Biochemist: The target is a Tat pathway signal sequence domain protein, or possibly one domain of it.

Target sequence: MKNALAIIFALCCASPAIAQDTPVAPENAAAFTLELNALHPAAAGCRVTFLATNELGSQLDRASVEMALFDSAGTIDRIVTLDFRALSQGKTKVLQFELAGLDCDNVGRVLINDITACEGPDLVATACLAGLVTTTRSDIAFGA

The starting design, an 89-residue minibinder: MPWRITIMTDDDDYDVTADTLEEVAEKAQEKLDELREEYGDDVDLELTDEDGDEFYQPSAPDNVAEFIATAIEEFGFGPSDEAAAFLNQ

The two are predicted to dock like this:
Amino acid sequence: MKNALAIIFALCCASPAIAQDTPVAPENAAAFTLELNALHPAAAGCRVTFLATNELGSQLDRASVEMALFDSAGTIDRIVTLDFRALSQGKTKVLQFELAGLDCDNVGRVLINDITACEGPDLVATACLAGLVTTTRSDIAFGA
Amino acid sequence: MPWRITIMTDDDDYDVTADTLEEVAEKAQEKLDELREEYGDDVDLELTDEDGDEFYQPSAPDNVAEFIATAIEEFGFGPSDEAAAFLNQ
């Protein structure tokens, strides 16, 4: 016959489903941080603000990101490519982009679909994706 | 050289610099109007402040003074003395 005393209680600690805001970055980790900062109604659509921060350890001569926007029903509204252009080490670029014909209240999710460019004199092509960190200041889910 | 507006087309980037925000805004507006005649909506704007932080609008940048004012008022761009003078006209 089996003893069942200790086995039943271990399941609560094995679940890594802690809150999704685990902000732990390793020390000295190279990072390319993208933040969905805001969505504001504009005359012809929705004005979306992103912040890009380069902590990859070298100059970015070009960073370009393909994003898929989903509506509140979960259907793809459009795919856009955002070219953040050049960004010096340790600097932040605010990119503000207007999406024509888009109601800001109907955006349900922004997905990073691809890193279409990651160029710099001392960067490998995969550096931006390998260092990618995403965050949002909005109610809209943002990430890869 | 402390302030730079870069006007970007499909072919080239055009840097506009000046000693004051009012002058860079005026020069950049003239250049933007010229380039829009050739490139239409395919012209973007970027502001680089004296610290090297950047504000970039690839969509609908028709008025340079308004573009600069957004960078200053919403995102705190530029050294405070000159930014404050620009907003006060």

Where is the site?

Structural biologist: It centres on the target strand running from K91 to F97, with R85 and T49 nearby. The binder's fourth strand pairs with it through backbone hydrogen bonds. The structures are models, and every effect on binding is computed rather than measured.

Biochemist: In the first trial, would you expect Q57H with P58A to help the binder engage the target?

Structural biologist: No, it should greatly hinder engagement. Binder Q57 hydrogen-bonds to target Q96, and P58, in the following loop, rests against target L95 and F97. The variant has no reliable docked position, so neither mutation can be singled out.

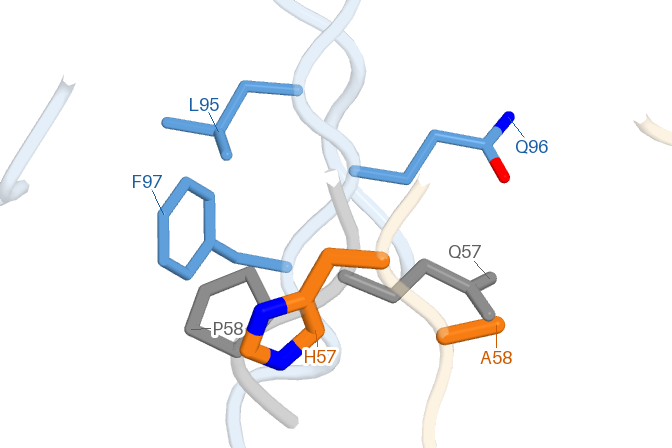
Q57H and P58A near target L95, Q96 and F97, with old side chains gray, new ones orange and target residues blue. Here and below, any dashes link polar atoms that lie close in one sampled model; the discussion ignores those that don't recur across predictions.

Biochemist: Would the Y56M, P58N variant bind less well than the starting design?

Structural biologist: No, it is predicted to bind better, and becomes the best design so far. On the fourth strand, M56 keeps tyrosine's contacts with target R85 and L95, trading K93 for F97. N58 touches F97 and hydrogen-bonds to the target backbone at Q96 and E98. Proline lacks a backbone NH, so replacing it may extend the strand pairing.

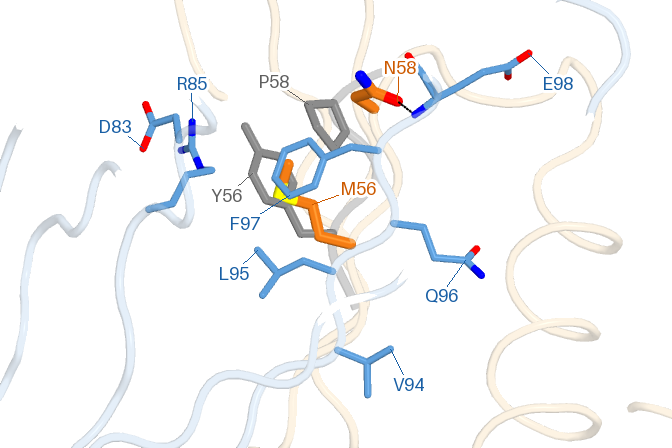
Y56M and P58N with target R85 and V94 through E98.

Biochemist: What is the expected affinity change for M56A with F75Y?

Structural biologist: A large decrease. A56 keeps its backbone bonds but no longer reaches target R85, L95 or F97. On the binder's second helix, Y75 gains a hydrogen bond to target T49 and loses Q96. The lost packing at 56 is a plausible cause, though the mutations come together.

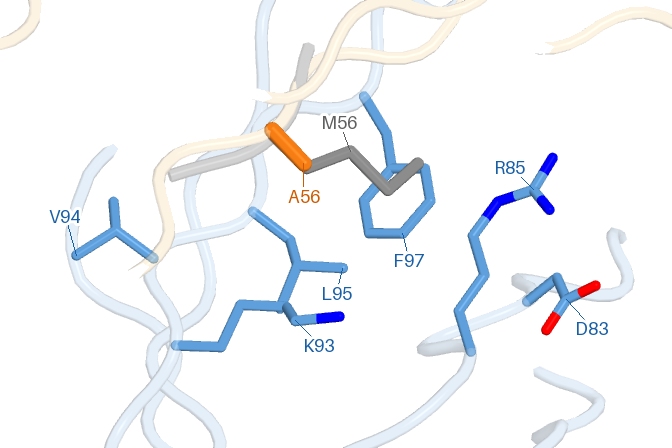
M56A near target R85, L95 and F97.

Biochemist: Would N58D with F75L leave it binding any differently?

Structural biologist: Yes, much more weakly, by prediction. D58 keeps asparagine's contacts, while L75 holds target V94 but loses T49 and Q96. That suggests the aromatic ring matters, although the added charge could also contribute.

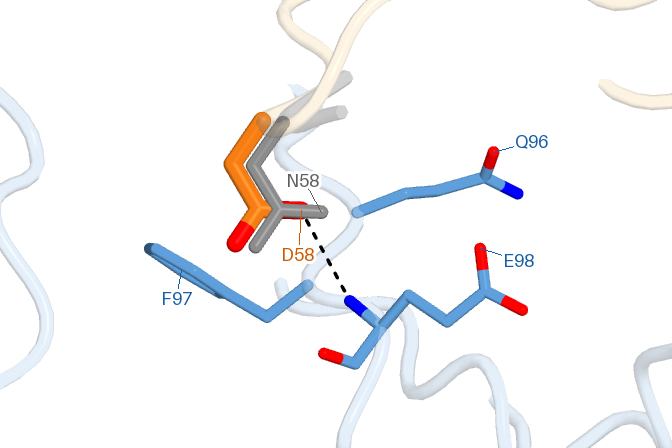
N58D beside target Q96, F97 and E98.

Biochemist: Does E46W make the binder stickier?

Structural biologist: No, far less sticky in the model. E46, on the binder's third strand, forms a salt bridge with target K93. Tryptophan lies against K93 and R85, but apparently cannot make up for the missing charge.

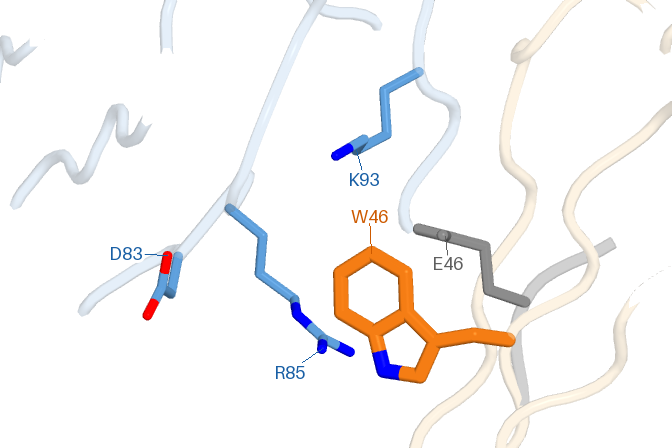
E46W near target D83, R85 and K93.

Biochemist: Would you expect M56L to help?

Structural biologist: No, it should hinder engagement badly. Leucine touches target K93 and L95, giving up R85 and F97, and binder Q57 loses its hydrogen bond to target Q96. The shorter, branched side chain seems unable to span this patch.

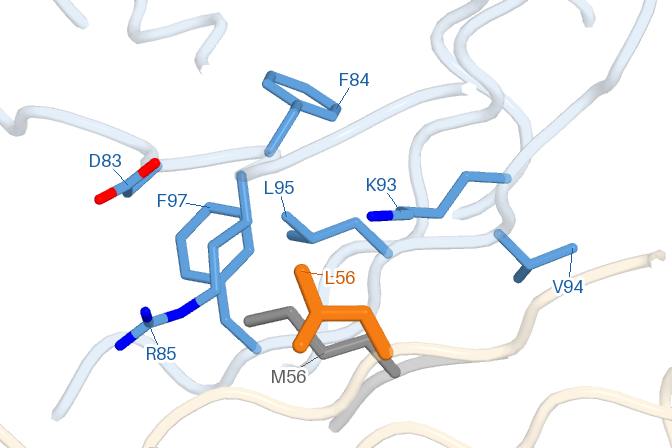
M56L among target R85, K93, L95 and F97.

Biochemist: Would M56Y bind less well than the best design so far?

Structural biologist: No, it should bind better, and it is carried forward. Tyrosine covers target R85, L95 and F97 as methionine does, perhaps more snugly, since a broad ring suits both arginine and hydrophobic neighbours. This design differs from the start only by P58N, which isolates that mutation's predicted benefit.

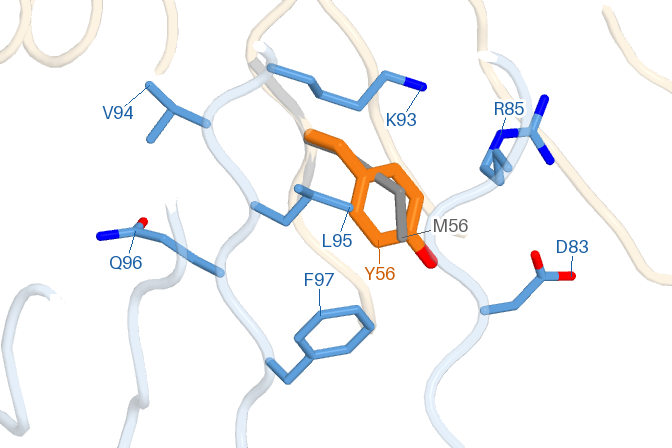
M56Y among target R85, L95 and F97.

Biochemist: What affinity change is expected for M8H with Q57S?

Structural biologist: An increase, so both are kept. H8, on the binder's first strand, lies against target R85 as methionine did. S57 only grazes target Q96, where glutamine packed, and binder S59 now meets target E98. These contacts don't show which mutation is responsible.

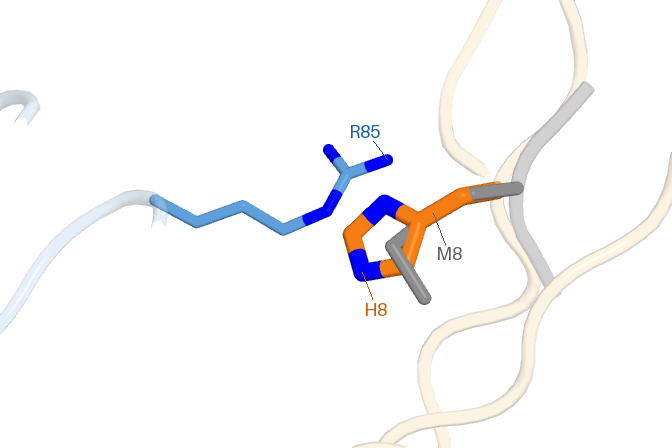
M8H beside target R85.

Biochemist: Would F55I change how it binds?

Structural biologist: Yes, the prediction is weaker binding. Binder F55 packs against target V94 and Q96. Isoleucine loses that packing, and the backbone bond to V94 moves from binder E54 to I55. Binder Y56 also loses target R85, so the ring may help seat the whole strand.

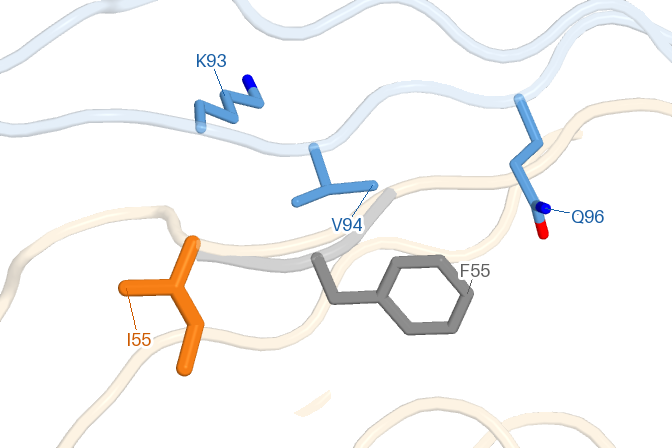
F55I near target K93, V94 and Q96.

Biochemist: Does E54Y with F55L make it stickier?

Structural biologist: No, it is predicted to be much less sticky, and no dependable complex emerges. The pair removes binder E54's salt bridge to target K93 and the ring lying over V94 and Q96. Either loss could matter.

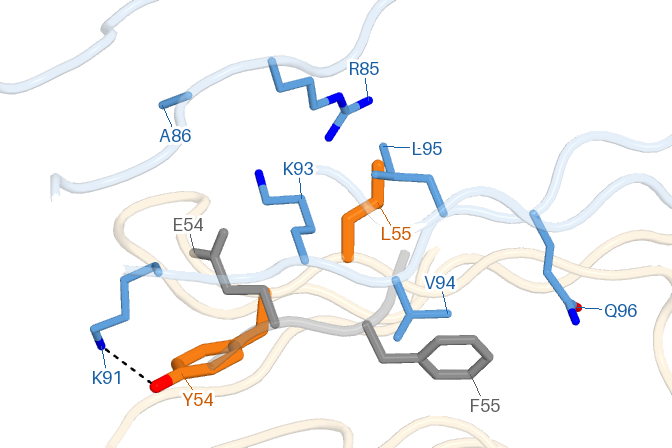
E54Y and F55L near target K93, V94 and Q96.

Biochemist: Would you expect D53E to help engagement?

Structural biologist: No, it should hinder it. D53, early in the binder's fourth strand, only brushes target K91 and T92. Glutamate reaches S88 and packs against K91, but binder E54 loses its bonds to target K93 and V94, and D51 its bond to K91. The extra reach seems to disturb the neighbours.

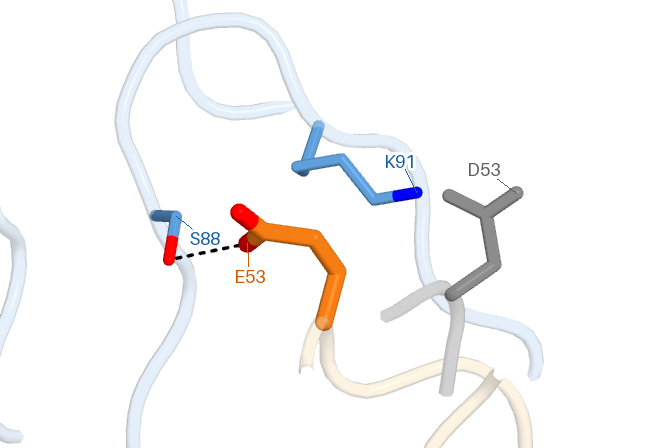
D53E near target S88 and K91, with the old binder laid onto the new pose.

Biochemist: Would N58D alone bind less well?

Structural biologist: No, about as well in the prediction, and N58 stays. The similarly shaped aspartate keeps the same contacts with target Q96, F97 and E98. This points to F75L as the trouble in the earlier pair, though the surrounding design has since changed.

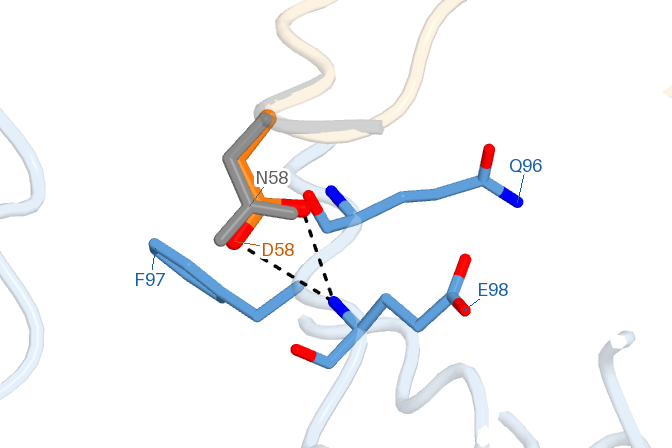
N58D alongside target Q96, F97 and E98.

Biochemist: What is the expected affinity change for G52M?

Structural biologist: A decrease. Binder G52 hardly meets target K91. Methionine packs against it, but binder F77 loses target V94. Glycine may allow a backbone shape at the strand's start that methionine strains.

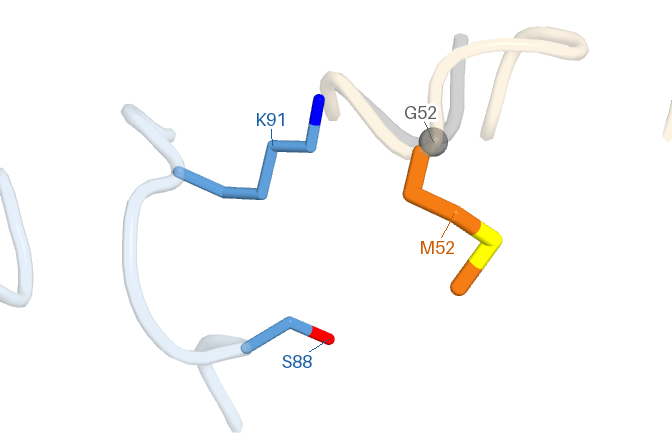
G52M near target S88 and K91.

Biochemist: Would Y56H bind any differently?

Structural biologist: Yes, far more weakly, as modelled. Histidine retains the backbone bonds and touches target R85 and L95, but misses F97. Its smaller, more polar ring probably covers this patch poorly.

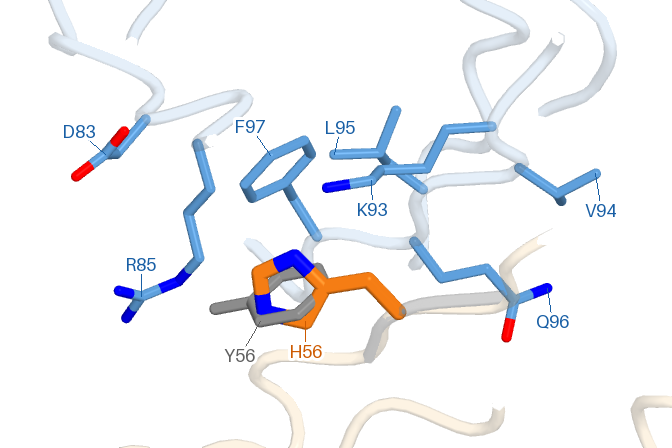
Y56H among target R85, L95 and F97.

Biochemist: Does H8E with F77V make it stickier?

Structural biologist: No, the model makes it much less sticky. E8 gains a salt bridge to target R85, as does binder E46, while binder D44 loses its own. In a binder loop, V77 gives up phenylalanine's contact with target V94. Lost packing or crowded acids could be responsible.

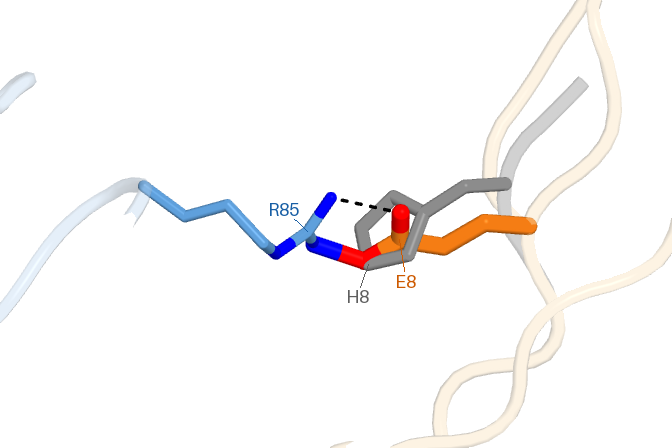
H8E beside target R85.

Biochemist: Would you expect H8E with Y56A to help?

Structural biologist: No, it should hinder engagement severely. E8 again pairs with target R85, but A56 loses R85, L95, F97 and its backbone bonds, touching only V94 as the binder shifts. That fits the other small residues at 56, though H8E's own effect remains unknown.

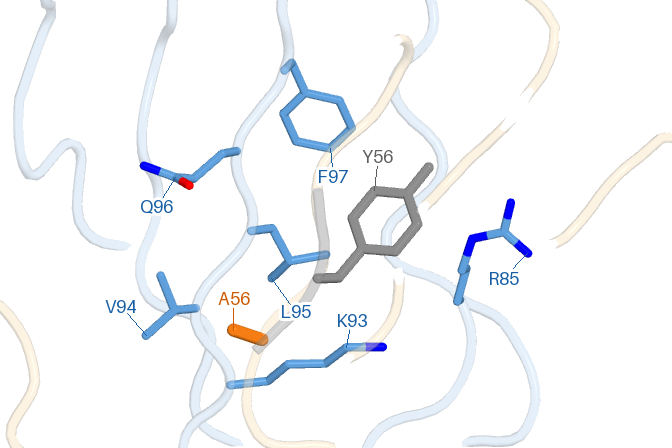
Y56A near target R85, V94, L95 and F97.

Biochemist: Which design is best overall?

Structural biologist: The one carrying M8H, Q57S and P58N, with tyrosine restored at 56. It has a confidently modelled interface and is predicted to bind far better than the start.

Final sequence: MPWRITIHTDDDDYDVTADTLEEVAEKAQEKLDELREEYGDDVDLELTDEDGDEFYSNSAPDNVAEFIATAIEEFGFGPSDEAAAFLNQ

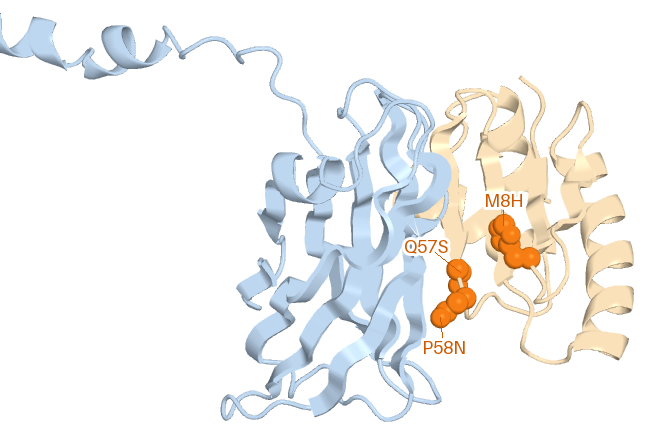
The final complex, with the target pale blue, the binder pale orange and side chains that differ from the start as orange spheres.

Biochemist: So what does this target want from a binder?

Structural biologist: The predictions favor a strand paired with target V94 and Q96, with asparagine or aspartate at binder 58, in place of proline, extending the hydrogen bonds to E98. Binder 56 needs a large side chain covering target R85, L95 and F97, preferably tyrosine, with methionine next. Phenylalanines at binder 55, 75 and 77 cover target V94, and acids at 46 and 54 meet target K93, though of these only 46 and 55 are changed alone. Histidine at 8 and serine at 57 are favored as a pair.

The models argue against leucine, histidine or alanine at 56, tryptophan at 46, isoleucine at 55, and larger residues at 52 or 53. A new contact tends not to pay when it costs existing packing, charge pairing or strand alignment.